User: Which surface of this anti-sigma factor antagonist from Actinomycetes does the antibody Fv cover?

Target: MTTPLEITVQHRDQAAVLAITGEIDMSNADRLRAALEAALLPDEQLVVDLTGVDYLDSSGLAVLLPQARRLRVLASAMLRKTLTVGGLTALTDVEFR

Starting Fv: VH: QVQLVQSGAEVKKPGSSVKVSCKASGGSINRFIISWVRQAPGQGLEWMGWIIPVIDQTNYAQKFQGRVIITADESSNTAYMELNSLKSEDTAVYYCAKLQTGLGVPNSGGRTPYLEIWGQGTMVTVSS VL: DIVLTQTPLSLPVSLGDQASISCRSSQSLVNSNGNTRLHWYLQKPGQSPKLLIYKVSNRESGVPDRFSGSGSGTDFTLKISRVEAEDLGVYFCSQLGPGWPSTFGAGTKLELK

Computed backbone of the complex, before any changes:
Amino acid sequence: MTTPLEITVQHRDQAAVLAITGEIDMSNADRLRAALEAALLPDEQLVVDLTGVDYLDSSGLAVLLPQARRLRVLASAMLRKTLTVGGLTALTDVEFR
Amino acid sequence: QVQLVQSGAEVKKPGSSVKVSCKASGGSINRFIISWVRQAPGQGLEWMGWIIPVIDQTNYAQKFQGRVIITADESSNTAYMELNSLKSEDTAVYYCAKLQTGLGVPNSGGRTPYLEIWGQGTMVTVSS
Amino acid sequence: DIVLTQTPLSLPVSLGDQASISCRSSQSLVNSNGNTRLHWYLQKPGQSPKLLIYKVSNRESGVPDRFSGSGSGTDFTLKISRVEAEDLGVYFCSQLGPGWPSTFGAGTKLELK
Repeated sequence: MTTPLEITVQHRDQAAVLAITGEIDMSNADRLRAALEAALLPDEQLVVDLTGVDYLDSSGLAVLLPQARRLRVLASAMLRKTLTVGGLTALTDVEFR
Repeated sequence: QVQLVQSGAEVKKPGSSVKVSCKASGGSINRFIISWVRQAPGQGLEWMGWIIPVIDQTNYAQKFQGRVIITADESSNTAYMELNSLKSEDTAVYYCAKLQTGLGVPNSGGRTPYLEIWGQGTMVTVSS
Repeated sequence: DIVLTQTPLSLPVSLGDQASISCRSSQSLVNSNGNTRLHWYLQKPGQSPKLLIYKVSNRESGVPDRFSGSGSGTDFTLKISRVEAEDLGVYFCSQLGPGWPSTFGAGTKLELK
């Protein structure tokens, strides 16, 4: 049974948003990678909205970190330690809500 | 090299439906955004909608909302476009096209996205 | 939805003429990075469209320098300084906006007089 993960592409403030809810782990990280690859357009910054994500491990970080300069990230406070220790906050704007 | 191959020409009666297939090769359709565009004889290009197969999300042009269904099947690596309640003005060549996405192309120095790979087109004729 | 309006719809020329094609957008095409999402395609008879100019003024690889694009905001122009036989066909302006709805102008047929 794969960990539940919902992914959608939305419009907000003239930007594309990859909105994600659930938990990100090794069982679904490849689906996240494919969605990111499809949604990440040349010369366009992508907003990755993790505010509905309760858990993200090193497999999820491995998806996000290579593309960090092309992302803007929204996340819940629950992910602050993970994203800070994992290095994402050093590479791109992460807004905690 | 990614290629998109479409199903063959169709002749349909008004009020019926058509379903055009678009089979991808050289890459997984779950890595693509597939758009559908049509062109009536002697006319311009008209965007119908797109699908992101990996998340099964679609977006349709307002003109086609309620009549078009775009789907994808990962196991056959094929996208589909179904247009219902056909009218004579739906006579056109229907194209599928893959949107250029960023992960297969490094930040390309200011390029913006465009439809980089097009299928060969499928003629759909709607006549009595 | 964003509407792109091309003029003229038909442009008869003699070889060697200068040609000018206009595209007007119902909304600004500037993205969050400040880049303008206006592109030009050429469709020759019996072929799928091919990218000619991207981001207003940048020529795609292999496109001759007699093609130039210009404009800002909502008004854009494609110019051909000296029309050659291989330039005949239908020219489309196009945009791909936030959330990826694509739209096209109606096209301008460049044809011999």

Model: It covers the helix carrying A34, E37 and A38, the following loop from L40 to E44, the strands bearing V9, H11 and A16, and nearby Q67 and R70. All structures and binding effects here are inferred by computation, not observed. Binder residues are marked HC (heavy chain) or LC (light chain), unmarked residues are the target's, and numbering is sequential along each chain. Each trial builds on the best design so far, the template.

User: The first trial pairs HC L99V with LC R37Y, where neither original residue touches the target consistently. Would the complex be more or less stable?

Model: Far less stable, by prediction. The variant has no reliable placement on the target, so contacts cannot explain the loss or single out either substitution.

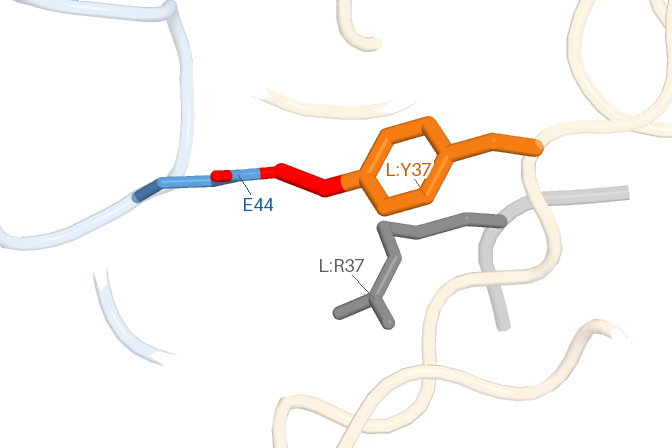
LC R37Y near E44, with the old side chain gray, the new one orange and target residues blue. The close-ups each come from a single predicted structure, whose polar contacts are dashed; the discussion ignores those that don't recur across predictions.

User: HC R31 rests on A34 and forms a salt bridge with E37, while HC I52 touches V9. True or false: HC R31Y with HC I52W strengthens binding.

Model: False; predicted binding gets far weaker. No dependable pose emerges. Losing the charge pair, crowding the site with aromatic rings, or both could be responsible.

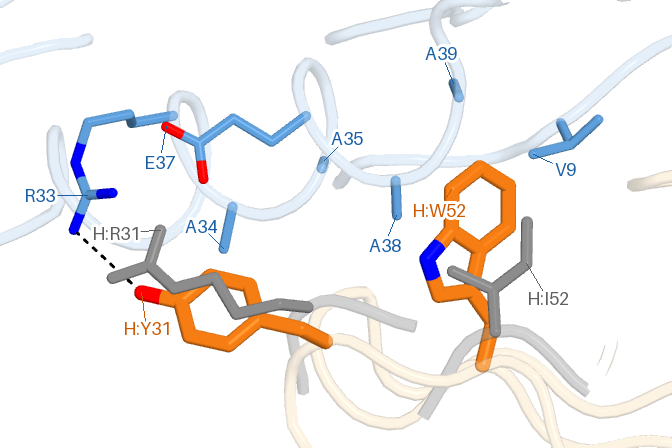
HC R31Y and HC I52W with V9, A34, E37 and A38.

User: What affinity change is expected for HC L99R with HC S108L? Neither old residue has a lasting target contact.

Model: A predicted increase, so this becomes the template. Neither new side chain engages the target steadily in this model, leaving the gain unexplained.

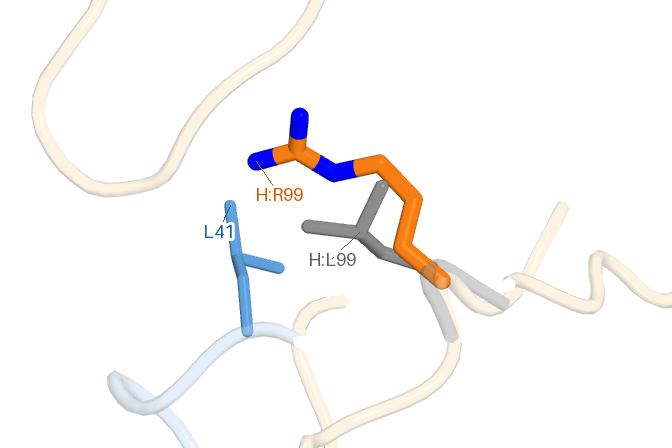
HC L99R beside L41.

User: The HC G102 backbone hydrogen-bonds to L40 and R70, and HC L103 lies against E37, L40 and Q67. Would HC G102Y with HC L103R bind less well than the template?

Model: Yes, far less well in the prediction. The tyrosine touches L40, L41, P42 and R70, but both backbone bonds vanish and the arginine finds no steady partner. Added bulk probably cannot replace glycine's close approach and leucine's packing.

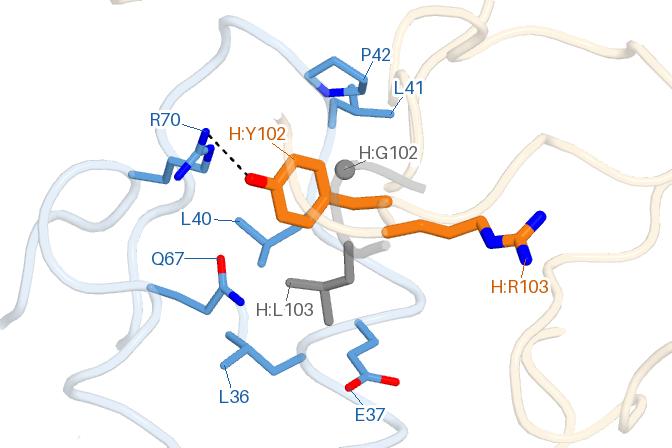
HC G102Y and HC L103R with E37, L40, Q67 and R70.

User: HC Q100 grazes L40, L41 and P42, and LC N33 touches Q45. Does HC Q100P with LC N33Q make the binder stick better?

Model: Yes, modelled binding improves, and both are carried forward. The proline sits against P42, and the longer glutamine hydrogen-bonds to the Q45 backbone. LC R37 gains a salt bridge with E44, though LC N35 loses a bond to D43. Either substitution may improve the fit around this target loop.

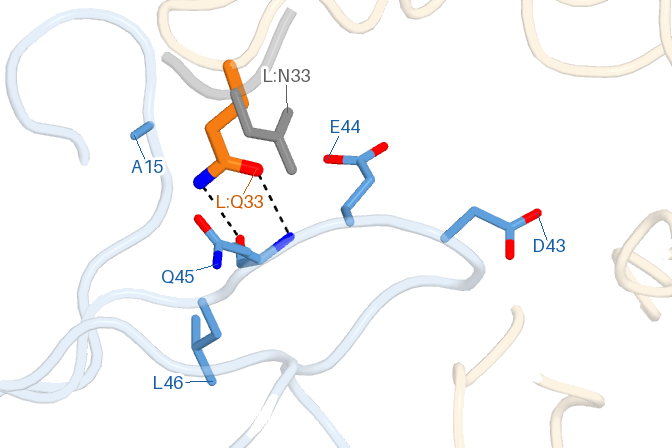
LC N33Q with D43, E44 and Q45.

User: What's the binding outcome of HC T101H with HC V105P? The threonine brushes E37, L40 and P42, and the valine only just reaches R70.

Model: No meaningful shift is predicted, so the template stays. Histidine hydrogen-bonds to E37, but proline makes no steady contact and HC R31 comes near the similarly charged R33. These effects may cancel.

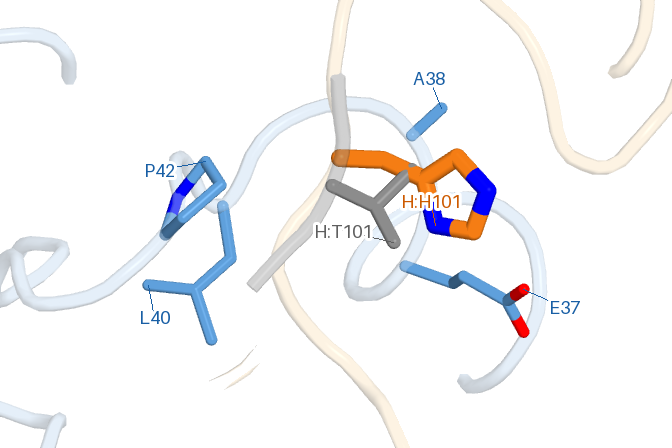
HC T101H with E37, A38, L40 and P42.

User: HC L103 contacts E37 and Q67, and LC P98 contacts A16 and L41. If HC L103Y and LC P98E go in, is the complex more or less stable?

Model: More stable, as computed, and both join the template. Tyrosine covers L36 and L40 as well as E37 and Q67, while glutamate lies against Q14. HC T101 gains a bond to the L40 backbone, and LC W100 settles against V9 and A16. The broad ring plausibly fills its site better, although the light-chain change may contribute too.

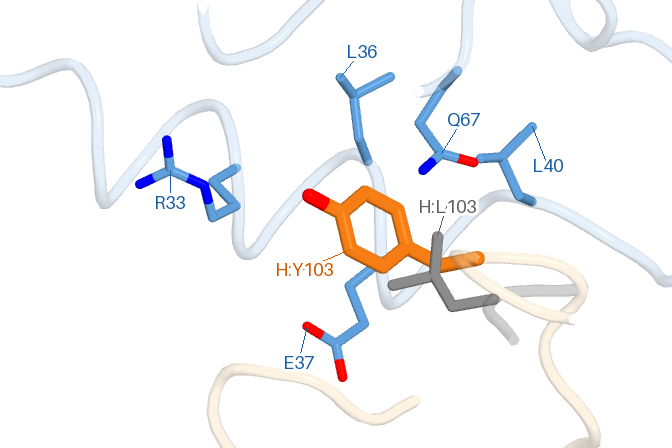
HC L103Y with L36, E37, L40 and Q67.

User: In this template, HC R99 touches L41 and hydrogen-bonds to the A38 and A39 backbone, while LC Q33 bonds to the Q45 backbone. True or false: HC R99L with LC Q33N strengthens binding.

Model: False; binding is expected to weaken. Neither restored residue holds a target contact, and HC T112 loses its hold on P42 and D43. The longer polar side chains probably matter because they can reach the target's backbone.

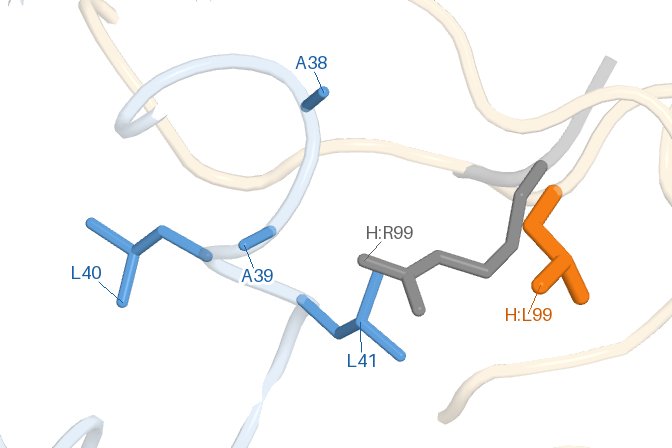
HC R99L with A38, A39, L40 and L41.

User: What is the expected affinity change for HC G102L with HC Y103K? The glycine bonds to L40 and R70, and the tyrosine spans L36, E37, L40 and Q67.

Model: A large predicted decrease. Leucine touches L40 through P42 and R70 without glycine's backbone bonds, lysine has no stable partner, and HC T101 loses its bonds too. This echoes the earlier trial at these positions, suggesting that the loop needs its close fit, though neither trial isolates the glycine.

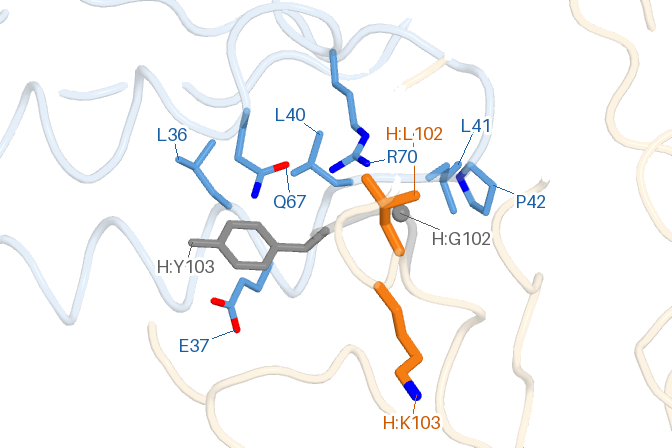
HC G102L and HC Y103K with L36, L40, P42 and R70.

User: HC Q57 hydrogen-bonds to the V9 backbone, and HC T101 to that of E37 and L40. Would HC Q57I with HC T101Y bind less well than the template?

Model: Yes, predicted binding is much poorer, with no trustworthy pose to inspect. Isoleucine's side chain cannot hydrogen-bond, and tyrosine may be too large for the threonine's place.

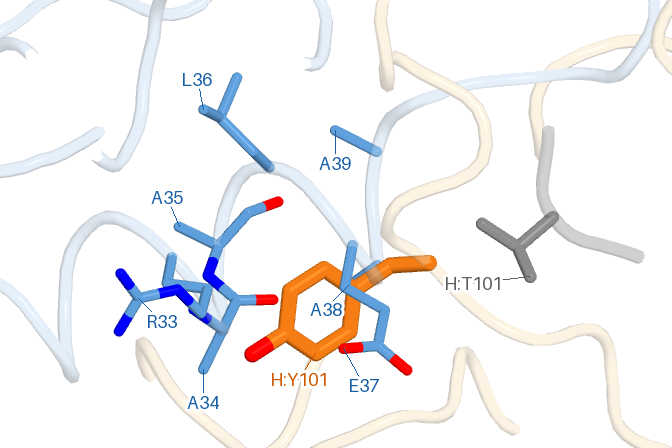
HC T101Y, with the variant laid onto the template's pose, near A34, E37 and A38.

User: HC R31 now forms salt bridges with D30 and E37, and the LC G99 backbone bonds to H11. Does HC R31P with LC G99V give a better grip?

Model: No, modelled binding is far worse. Proline touches E37 and makes a backbone bond with A38, but the salt bridges are gone. Valine meets V9, Q10 and H11 without the hydrogen bond, and LC W100 leaves V9 and A16, perhaps displaced by the added bulk.

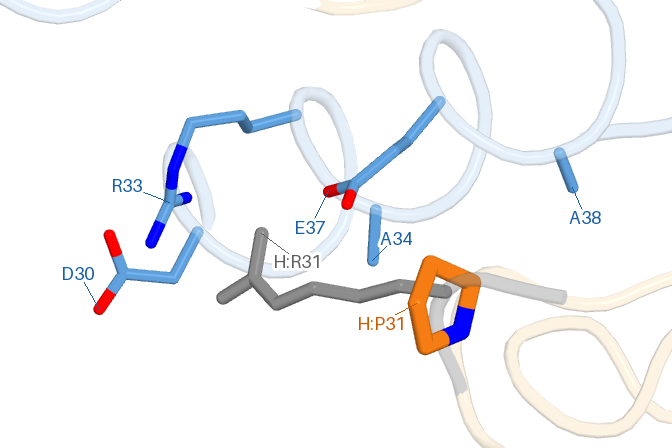
HC R31P with D30, A34, E37 and A38.

User: What's the binding outcome of HC R31K with HC V105A? The arginine pairs with D30 and E37, and the valine's backbone now bonds to R70.

Model: Essentially no predicted shift, and the template is retained. Lysine lies against A34 and E37 without the salt bridges, suggesting that they are dispensable. Alanine keeps the R70 bond, which uses only backbone on the binder's side.

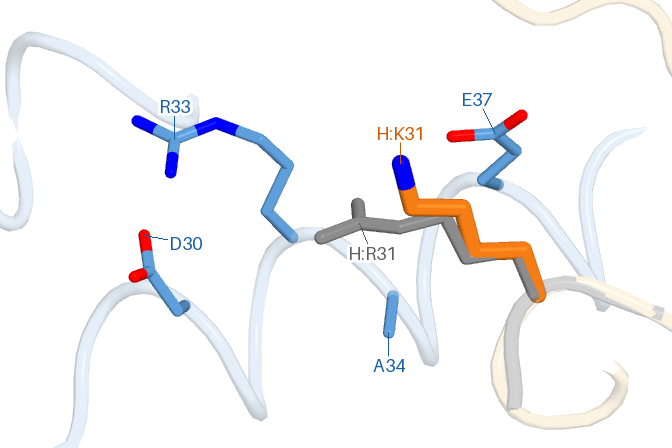
HC R31K with D30, R33, A34 and E37.

User: HC N30 skims A34, and HC Y103 covers L36, E37, L40 and Q67. With HC N30D and HC Y103R, would the complex be more or less stable?

Model: Much less stable, according to the prediction. Aspartate stays at the fringe. Arginine forms a salt bridge with E37 but gives up L36, L40 and Q67, and HC T101 loses its bonds. A charge pair seems a poor exchange for the ring's packing.

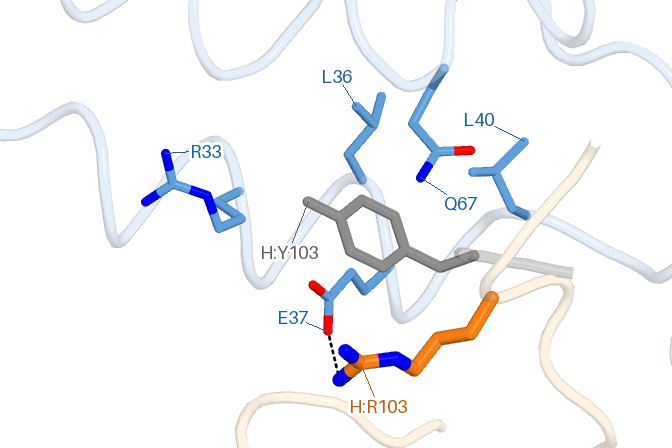
HC Y103R with L36, E37, L40 and Q67.

User: HC Y114 rests on P42, and LC G99 bonds to H11. True or false: HC Y114F with LC G99I strengthens binding.

Model: False; computed binding weakens. Phenylalanine keeps the P42 contact, whereas isoleucine trades the H11 bond for contact with V9, which LC W100 loses. The resemblance to the LC G99V trial makes the glycine replacement the likelier cause.

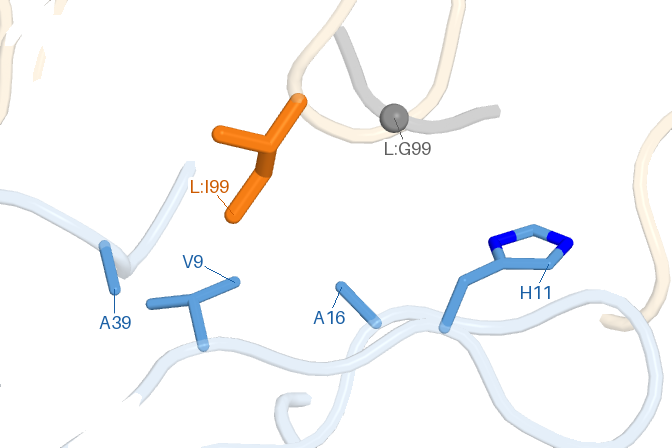
LC G99I with V9, H11, A16 and A39.

User: What affinity change is expected from HC V105G with HC T112L? The valine's backbone bonds to R70, while the threonine touches P42 and bonds to D43.

Model: None to speak of is predicted, so neither is kept. Glycine merely brushes P66 and Q67, and leucine grazes R70. A new bond from LC K55 to the D43 backbone may offset the lost contacts.

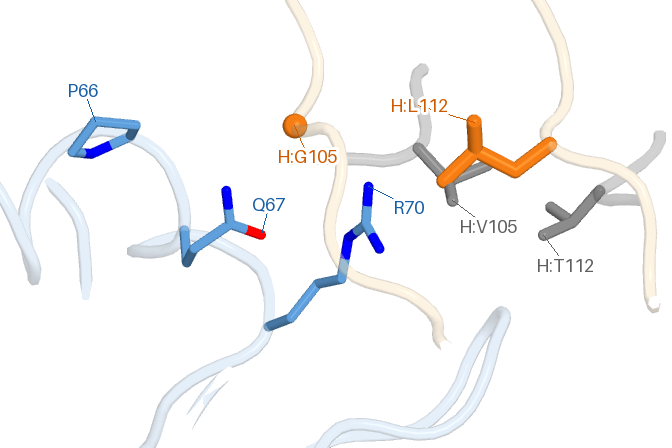
HC T112L and HC V105G near P66, Q67 and R70, with the old binder laid onto the new pose.

User: HC L108 has no steady target contact, and LC E98 lies against Q14. Would HC L108S with LC E98Q bind less well than the template?

Model: Yes, it is predicted to bind less well. Glutamine adds a hydrogen bond to Q14, but LC G99 loses H11, LC R37 loses L41 and HC T101 loses its L40 bond. Those losses may outweigh the gain, and either substitution could cause them.

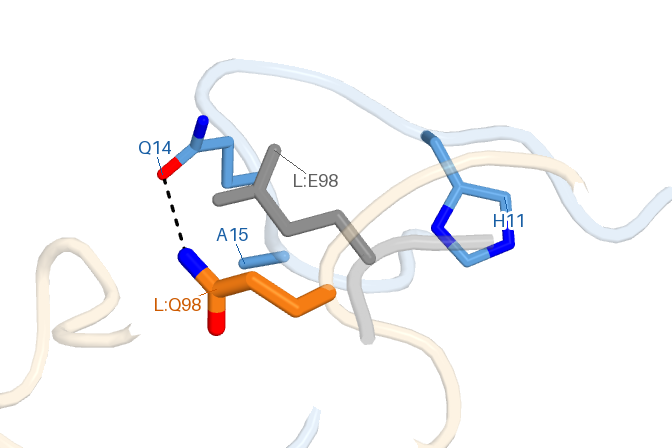
LC E98Q with H11, Q14 and A15.

User: Which design comes out best overall?

Model: The template carrying HC L99R, HC Q100P, HC L103Y, HC S108L, LC N33Q and LC P98E. It is predicted to bind far better than the starting Fv, with a confidently modelled interface.

Final Fv: VH: QVQLVQSGAEVKKPGSSVKVSCKASGGSINRFIISWVRQAPGQGLEWMGWIIPVIDQTNYAQKFQGRVIITADESSNTAYMELNSLKSEDTAVYYCAKRPTGYGVPNLGGRTPYLEIWGQGTMVTVSS VL: DIVLTQTPLSLPVSLGDQASISCRSSQSLVNSQGNTRLHWYLQKPGQSPKLLIYKVSNRESGVPDRFSGSGSGTDFTLKISRVEAEDLGVYFCSQLGEGWPSTFGAGTKLELK

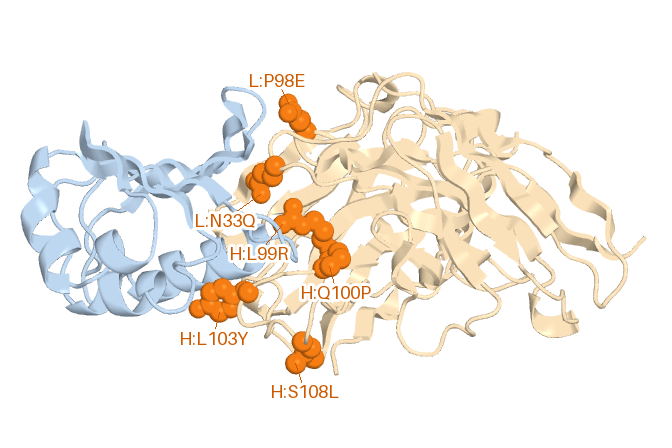
The whole final complex, with the target pale blue, the binder pale orange and side chains that differ from the start as orange spheres.

User: What does this target want from a binder?

Model: The predictions favor hydrogen bonds to the target's backbone where the helix ends, surrounded by close packing. That means a long donor such as arginine at HC 99, proline at HC 100 against P42, threonine at HC 101 (histidine is tolerated), glycine at HC 102, and tyrosine at HC 103 over L36 and L40. Around this core they favor glutamines at HC 57 and LC 33 to reach backbone, and glycine at LC 99, leaving room for LC W100 on V9 and A16. LC E98 and HC L108 are worth keeping, though their roles are unclear. HC 105 and HC 112 appear more forgiving, and HC 31 accepts lysine.

The predictions disfavor bulk in place of either glycine, positive charge at HC 103, and the variants with large aromatics at HC 31 and HC 52 or at HC 101. Because substitutions come in pairs throughout, each preference at a single position remains an inference.